User: How can a small helical protein grip a site that mixes aromatic rings, charged side chains and serine- and glycine-rich loops? The target is a gammaproteobacterial NlpC/P60 domain-containing protein.

Target: MRMRDSAGLAGILTTLLLAAGCADTPARDPRGHGASVPEPALRAPIADLALAMVGVPYRYGGSDPDEGFDCSGLVYYTYTSNGYAVPRTSRAQFAVARPIPLAEAAAGDLVFFKDEAKLSHVGIYLGDGRFVHAPSSGGTVRVAKLDAPYYQEHLVAVGRLLP

Starting binder: MLTFEEVAKGLDKYVDEFKKLGKMSEQEDLVYKLYEENKELFEKAPGMDADEAFDGLLSYFYLKIKEAQ

Predicted starting complex, target first:
């Protein structure tokens, strides 16, 4: 039986996550520890990896740069590659994310959008009014601006997965 | 040299199709298709990169259907 992280933290020098981590499994260190690392620093590698995926084709059900991404697959890839467990679907990601006011949004936070009344899309905030997402089956991972009228109309929330 | 708005206005015939699509993914697919089919015109428009032109066209259609209502 393996002890996971103390849930609720993050931290670390992300990189620490190192592969050796695991010979096995992740964690789940629930408590905020680590706390020596500022929250934005923990999420910046998520945003950096999302930017590196710009140009990767959209693929329904995809969560790997070699096959392509759907919107929640990009979130899944960027978070799990940095050692964090996250749900695979945008709806599940929304359900576990902590709501964050837009004015407090930081790089790596998630931006959630709806069609009419249903949650339909998710992207990764860059910290400067921009976000990265895998928008649709005809496109590729790309950068967009939250202040564009189209995205403002559909924006539901900003959510934070990391402590 | 055409401006972004002049290029986008040439696509007004697709506003009704855009409006009938109910989902963001469908609307973005249409805009992606139209952007790619007219890429040379958008690339000649001054001062815009591809992401800005895509977002601009998406918002152009959105605002067109709001104005018609």
């Amino acid at each position: 039986m393996r002890m996971r992280d103390s849930a609720g933290l993050a931290g670390i020098l992300t990189t620490l996550l190192l592969a050796a981590g695991c010979a096995d499994t992740p964690a789940r260190d629930p408590r905020g520890h680590g706390a020596s690392v500022p929250e934005p620093a923990l999420r910046a590698p998520i945003a950096d990896l999302a930017l590196a995926m710009v140009g990767v084709p959209y693929r329904y059900g995809g969560s790997d740069p070699d096959e392509g991404f759907d919107c929640s697959g990009l979130v899944y890839y960027t978070y799990t590659s940095n050692g964090y467990a996250v749900p695979r679907t945008s709806r599940a990601q929304f359900a576990v994310a902590r709501p964050i006011p837009l004015a407090e949004a930081a790089a790596g936070d998630l931006v959630f959008f709806k069609d009419e009344a249903k949650l339909s899309h998710v992207g990764i905030y860059l910290g400067d009014g921009r976000f990265v997402h895998a928008p649709s089956s005809g496109g590729t991972v790309r950068v967009a601006k939250l202040d564009a009228p189209y995205y403002q109309e559909h924006l539901v929330a900003v959510g934070r997965l990391l402590p | 040299m055409l401006t972004f708005e002049e290029v986008a206005k040439g696509l007004d015939k697709y506003v009704d199709e855009f409006k009938k699509l109910g989902k963001m993914s469908e609307q973005e697919d249409l805009v992606y298709k139209l952007y790619e089919e007219n890429k040379e015109l958008f690339e000649k428009a001054p001062g815009m990169d591809a992401d800005e032109a895509f977002d601009g066209l998406l918002s152009y259609f959105y605002l067109k259907i709001k104005e018609a209502q």

Expert: It needs to bury greasy surface while giving polar groups partners. Every structure and outcome here is computed, not measured. Residues numbered above 100 are the target's; the others are the binder's. Each step is compared with the parent, the best design so far.

User: What about isoleucine in place of Met24 and glutamine in place of Glu36?

Expert: Met24 nestles among Phe113, Asp115, Tyr150, Tyr151 and His154, its backbone hydrogen-bonding to Asp115; Glu36 has no lasting contact. The variant comes out behind in the prediction, with no reliable placement. Branched isoleucine may fit this aromatic pocket less easily than flexible methionine.

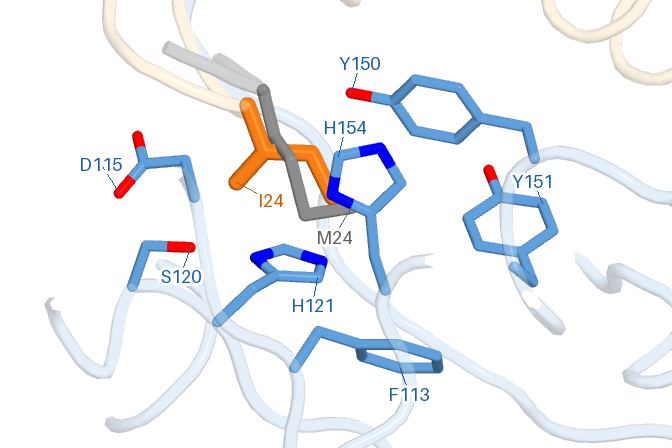
Isoleucine (orange) in place of Met24 (gray), with target residues including Phe113 and Tyr150 in blue. In every panel, a dashed line is a polar contact in that particular model; only those that persist from model to model count as bonds in the text.

User: And isoleucine in place of Met24, phenylalanine in place of Glu28 and methionine in place of Tyr32?

Expert: Besides Met24's pocket, this involves Glu28's hydrogen bond to Tyr151 and Tyr32's hold on Gly138 and Gly139. The calculation disfavors it. With docking uncertain, no single mutation can be blamed.

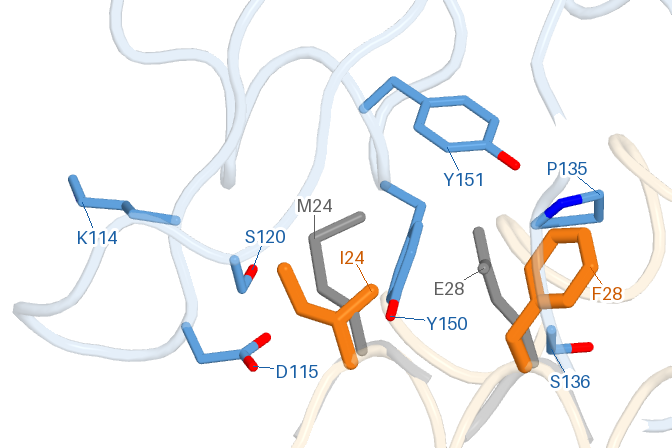
Isoleucine in place of Met24 and phenylalanine in place of Glu28, overlaid on the parent's pose near Pro135 and Tyr151.

User: Isoleucine in place of Met24, with alanine in place of Val31?

Expert: Unlike the pocket methionine, Val31 has no steady target partner. This is a predicted loss, without a dependable pose. Isoleucine is the recurring suspect, though never tested alone.

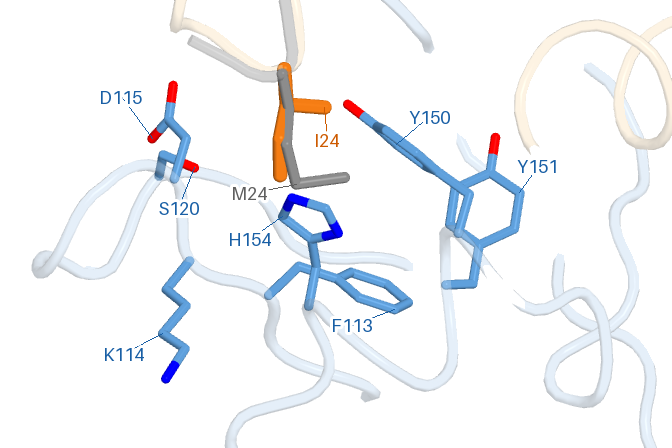
Isoleucine in place of Met24, near Phe113 and Tyr151.

User: How about asparagine in place of both Gln27 and Asp55, and methionine in place of Leu63?

Expert: Gln27 hydrogen-bonds to Tyr150, Asp55 forms a salt bridge with Arg142, and Leu63 rests on Pro149. A weaker binder is expected, its position unresolved. Neutralizing Asp55 plausibly costs the attraction to Arg142.

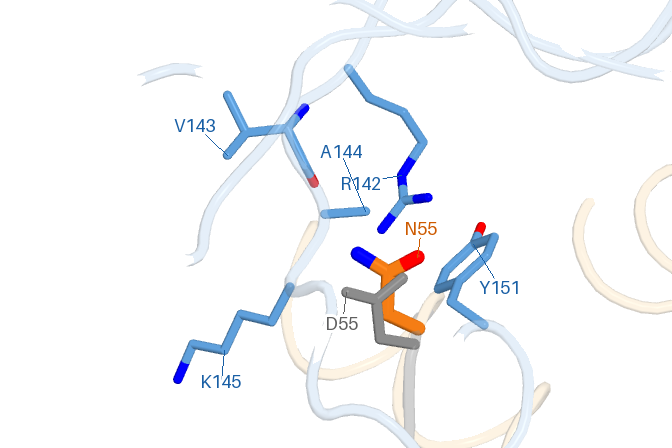
Asparagine in place of Asp55, overlaid on the parent's pose near Arg142 and Lys145.

User: Lysine in place of Gln27, tryptophan in place of Asp51 and valine in place of Asp55?

Expert: Gln27 and Asp55 hold Tyr150 and Arg142 respectively, while Asp51 grazes Arg142 and Val143. The design comes out behind, with no convincing predicted complex. Removing acids beside an arginine may be responsible.

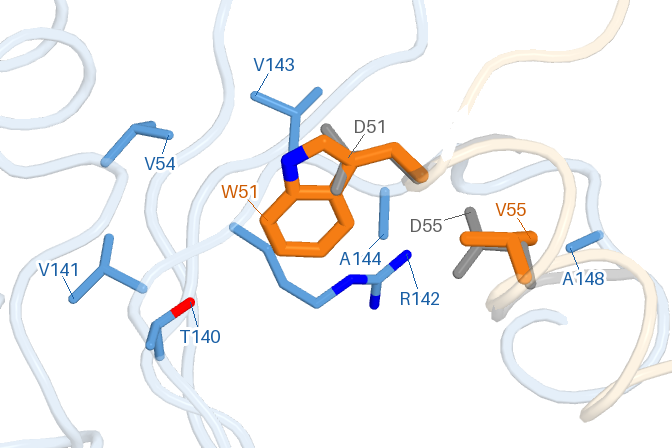
Tryptophan in place of Asp51 and valine in place of Asp55, overlaid on the parent's pose near Arg142 and Val143.

User: What of tyrosine in place of Phe18 and phenylalanine in place of Leu63?

Expert: Phe18 leans on Tyr150, and Leu63 on Pro149. The pair is disfavored by the calculation and finds no clear seat. Both side chains grow, so crowding is possible.

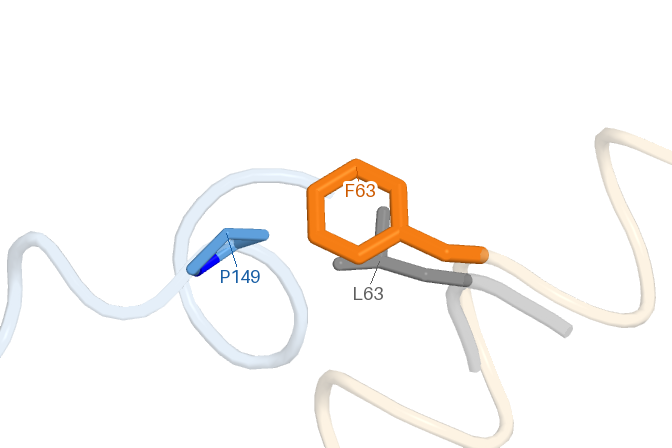
Phenylalanine in place of Leu63, near Pro149.

User: Arginine in place of Glu28, serine in place of Tyr32 and tryptophan in place of Phe54?

Expert: The originals meet Tyr151, the glycine pair and Arg142, respectively. A predicted loss follows, with uncertain geometry. The new arginine might repel Arg142, and serine offers less packing surface.

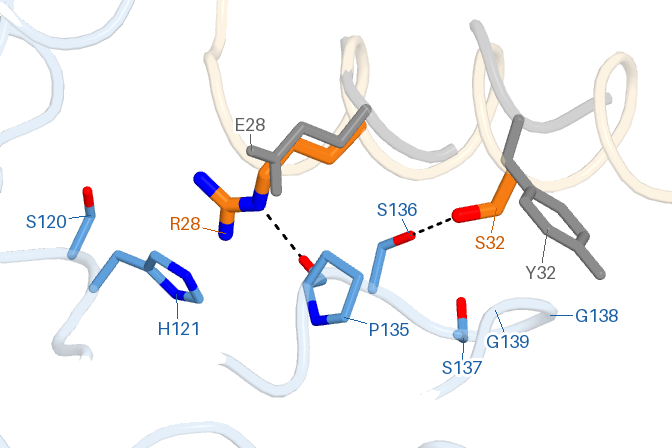
Arginine in place of Glu28 and serine in place of Tyr32, near Pro135 and Gly138.

User: Serine in place of Lys23, plus phenylalanine in place of Glu28?

Expert: Lys23 lies against Asp115, and Glu28 bonds to Tyr151. This is expected to be a weaker binder. No trustworthy pose emerges, so contacts cannot explain why.

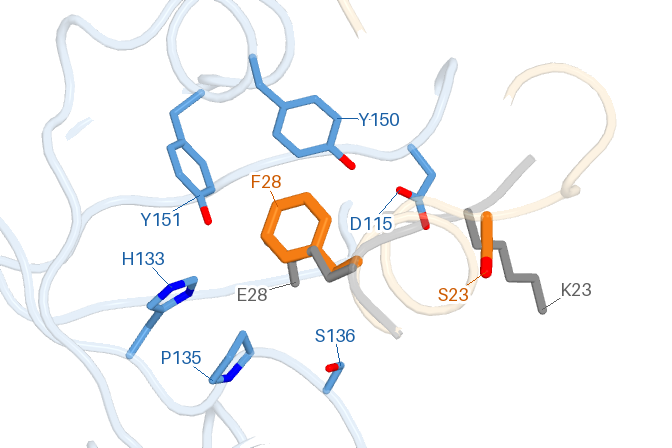
Serine in place of Lys23 and phenylalanine in place of Glu28, overlaid on the parent's pose near Asp115 and Tyr151.

User: Leucine in place of Met24, glutamine in place of Asp29 and phenylalanine in place of Leu63?

Expert: Met24 fills its pocket, Asp29 hydrogen-bonds along the loop from Ser136 to Gly138, and Leu63 touches Pro149. The prediction puts the variant behind, with docking unsettled. Longer, neutral glutamine may mismatch that loop, though the other mutations could equally matter.

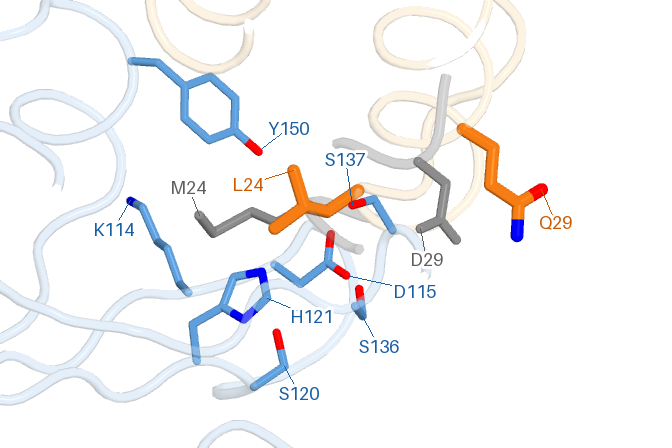
Leucine in place of Met24 and glutamine in place of Asp29, near Tyr150 and Ser136.

User: Histidine in place of both Lys23 and Phe54, with asparagine in place of Asp51?

Expert: Lys23 contacts Asp115, Phe54 lies against Arg142, and Asp51 skims Arg142 and Val143. The result is a large predicted gain, and becomes the parent. His23 hydrogen-bonds to Asp115, Asn51 presses on Val143, and His54 stays against Arg142. Elsewhere, Glu28 gains a salt bridge to Arg142 and Gln27 settles against Tyr150. Better polar pairing may account for it, but the credit cannot be divided.

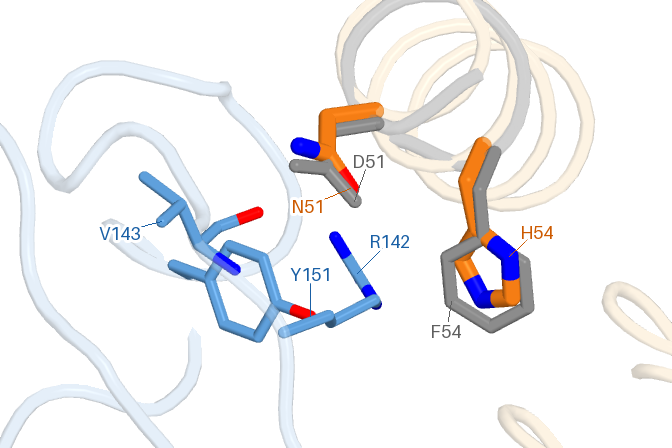
Asparagine in place of Asp51 and histidine in place of Phe54, near Arg142 and Val143.

User: Arginine in place of Gly22, serine in place of Asp29 and tyrosine in place of Asn51?

Expert: Gly22 brushes Asp115 and Glu116, Asp29 bonds to the serine loop, and Asn51 touches Val143. The calculation strongly disfavors this, leaving its placement doubtful. Serine may not reproduce aspartate's hydrogen bonds, and losing glycine could strain the binder's loop.

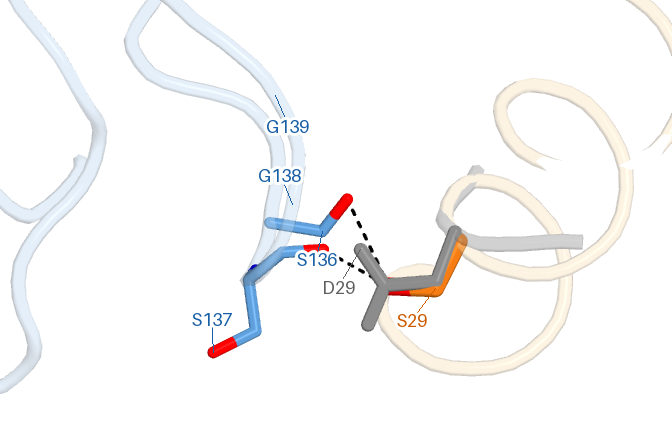
Serine in place of Asp29, near Ser136 and Ser137.

User: Serine in place of His23 and phenylalanine in place of Glu28?

Expert: His23 bonds to Asp115; Glu28 engages Pro135, Arg142 and Tyr151. The variant comes out ahead in the prediction and is the new parent. Ser23 hardly reaches Asp115, but Phe28 sits among His121, His133, Pro135, Ser136, Tyr150 and Tyr151. Met24 adds His121, and Asn51 shifts from Val143 to Arg142, while Gln27 and Asp29 lose some contact. Burying a ring plausibly outweighs the lost polar bonds. Yet the same residues lose alongside Asp51 and Phe54, so their benefit depends on context.

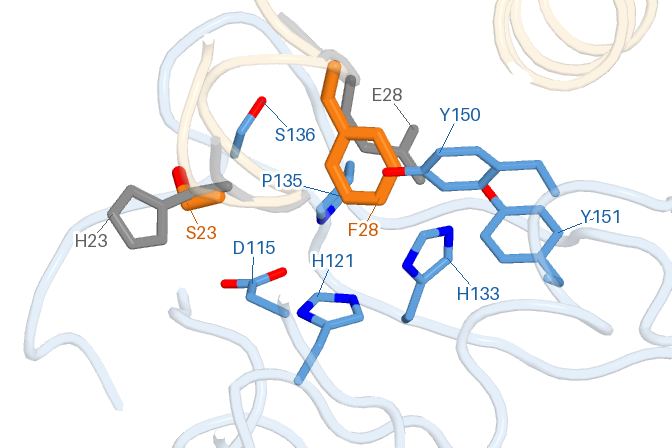
Serine in place of His23 and phenylalanine in place of Glu28, near Asp115, His133 and Tyr151.

User: Alanine in place of Met24, glutamate in place of Tyr32 and phenylalanine in place of Leu58?

Expert: Met24 occupies the aromatic pocket, Tyr32 covers Pro135 and the glycines, and Leu58 meets Tyr150. A much weaker binder is expected, with no credible pose. Alanine probably leaves the pocket underfilled, and glutamate puts charge where a ring had packed.

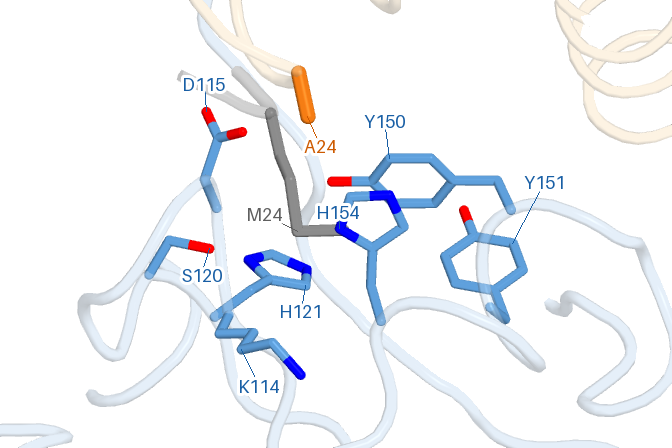
Alanine in place of Met24, near His121 and Tyr150.

User: Methionine in place of Tyr32, leucine in place of Met48 and aspartate in place of Asn51?

Expert: Tyr32 spans Pro135 and the glycines, Met48 has no stable contact, and Asn51 hydrogen-bonds to Arg142. The calculation favors the combination, which is carried forward. Met32 still covers the glycines, Leu48 remains off the interface, and Asp51 keeps its packing and backbone bond to Arg142 but loses the side-chain bond. Restored negative charge may help, though the contacts do not explain the gain.

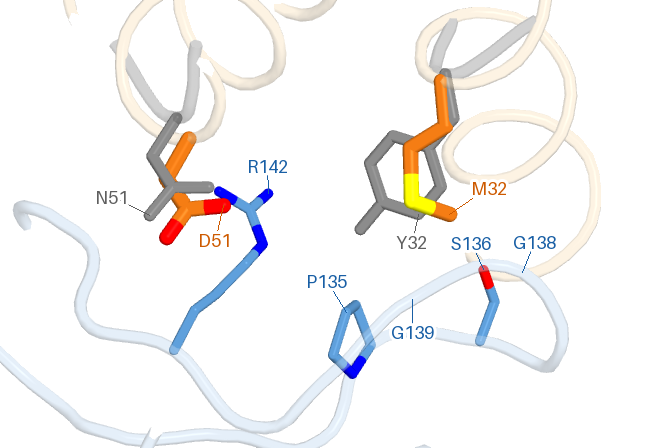
Methionine in place of Tyr32 and aspartate in place of Asn51, near Gly138 and Arg142.

User: Valine in place of Ala45, threonine in place of Asp49 and phenylalanine in place of His54?

Expert: Ala45 and Asp49 are loop residues without steady target contact; His54 just grazes Arg142. This is a large predicted loss. Phe54 lies against Arg142, the loop remains unengaged, and Met24 loses Tyr151. The larger ring or altered loop may shift the binder.

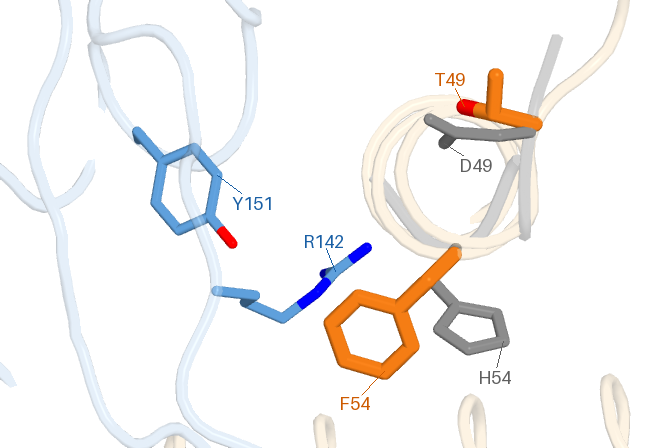
Phenylalanine in place of His54 and threonine in place of Asp49, with target Arg142 and Tyr151.

User: Isoleucine in place of Met24, alanine in place of Val31 and phenylalanine in place of His54?

Expert: Met24 is in its pocket, Val31 lacks a target partner, and His54 borders Arg142. The design comes out far behind in the prediction, with no definite docking. Poor pocket fit and the loss of histidine could both contribute.

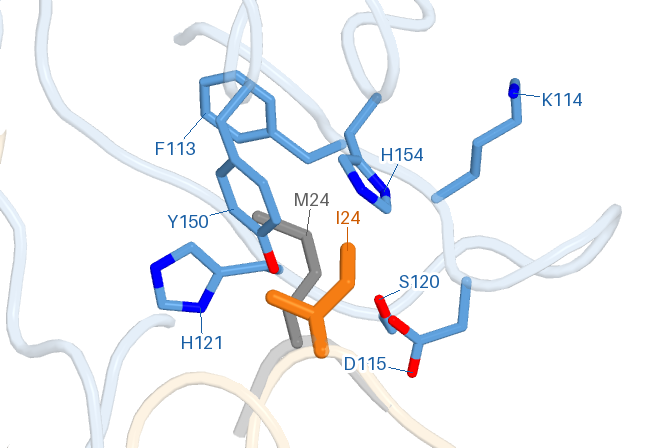
Isoleucine in place of Met24, overlaid on the parent's pose near Phe113 and His154.

User: Which design is best overall, and what does this target want?

Expert: The best carries Ser23, Phe28, Met32, Leu48 and His54. It is expected to be a much stronger binder than the start, with a confidently modelled interface.

Final binder: MLTFEEVAKGLDKYVDEFKKLGSMSEQFDLVMKLYEENKELFEKAPGLDADEAHDGLLSYFYLKIKEAQ

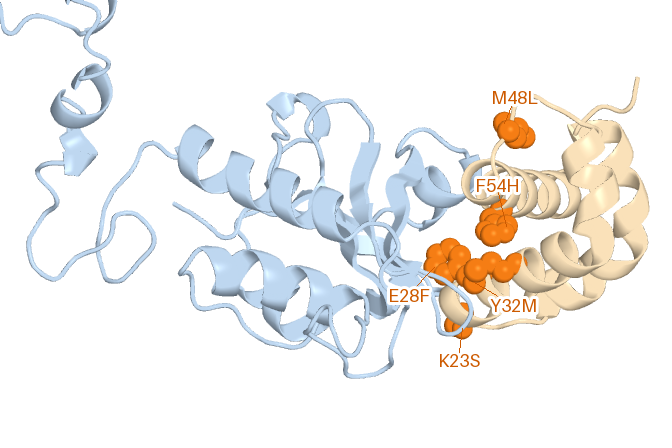
The final complex, with target pale blue, binder pale orange and side chains that differ from the start as orange spheres.

The predictions favor a hydrophobic center around Tyr150 and Tyr151: flexible Met24 and aromatic Phe28, supported by Phe18 and Leu58. Met32 covers the glycines, while Tyr62 and Leu63 cover Pro149. Hydrogen bonds surround this center, from Gln27 to Tyr150, Asp29 to Ser136, Ser59 to Tyr150's backbone and Tyr62 to Glu153. Arg142 is best met by acidic Asp51 and Asp55, with His54 nearby.

The calculations argue against branched or small residues at binder position 24, replacing Asp29 or Asp55, and phenylalanine at 54 or 63. These preferences are inferences, since every step combines mutations.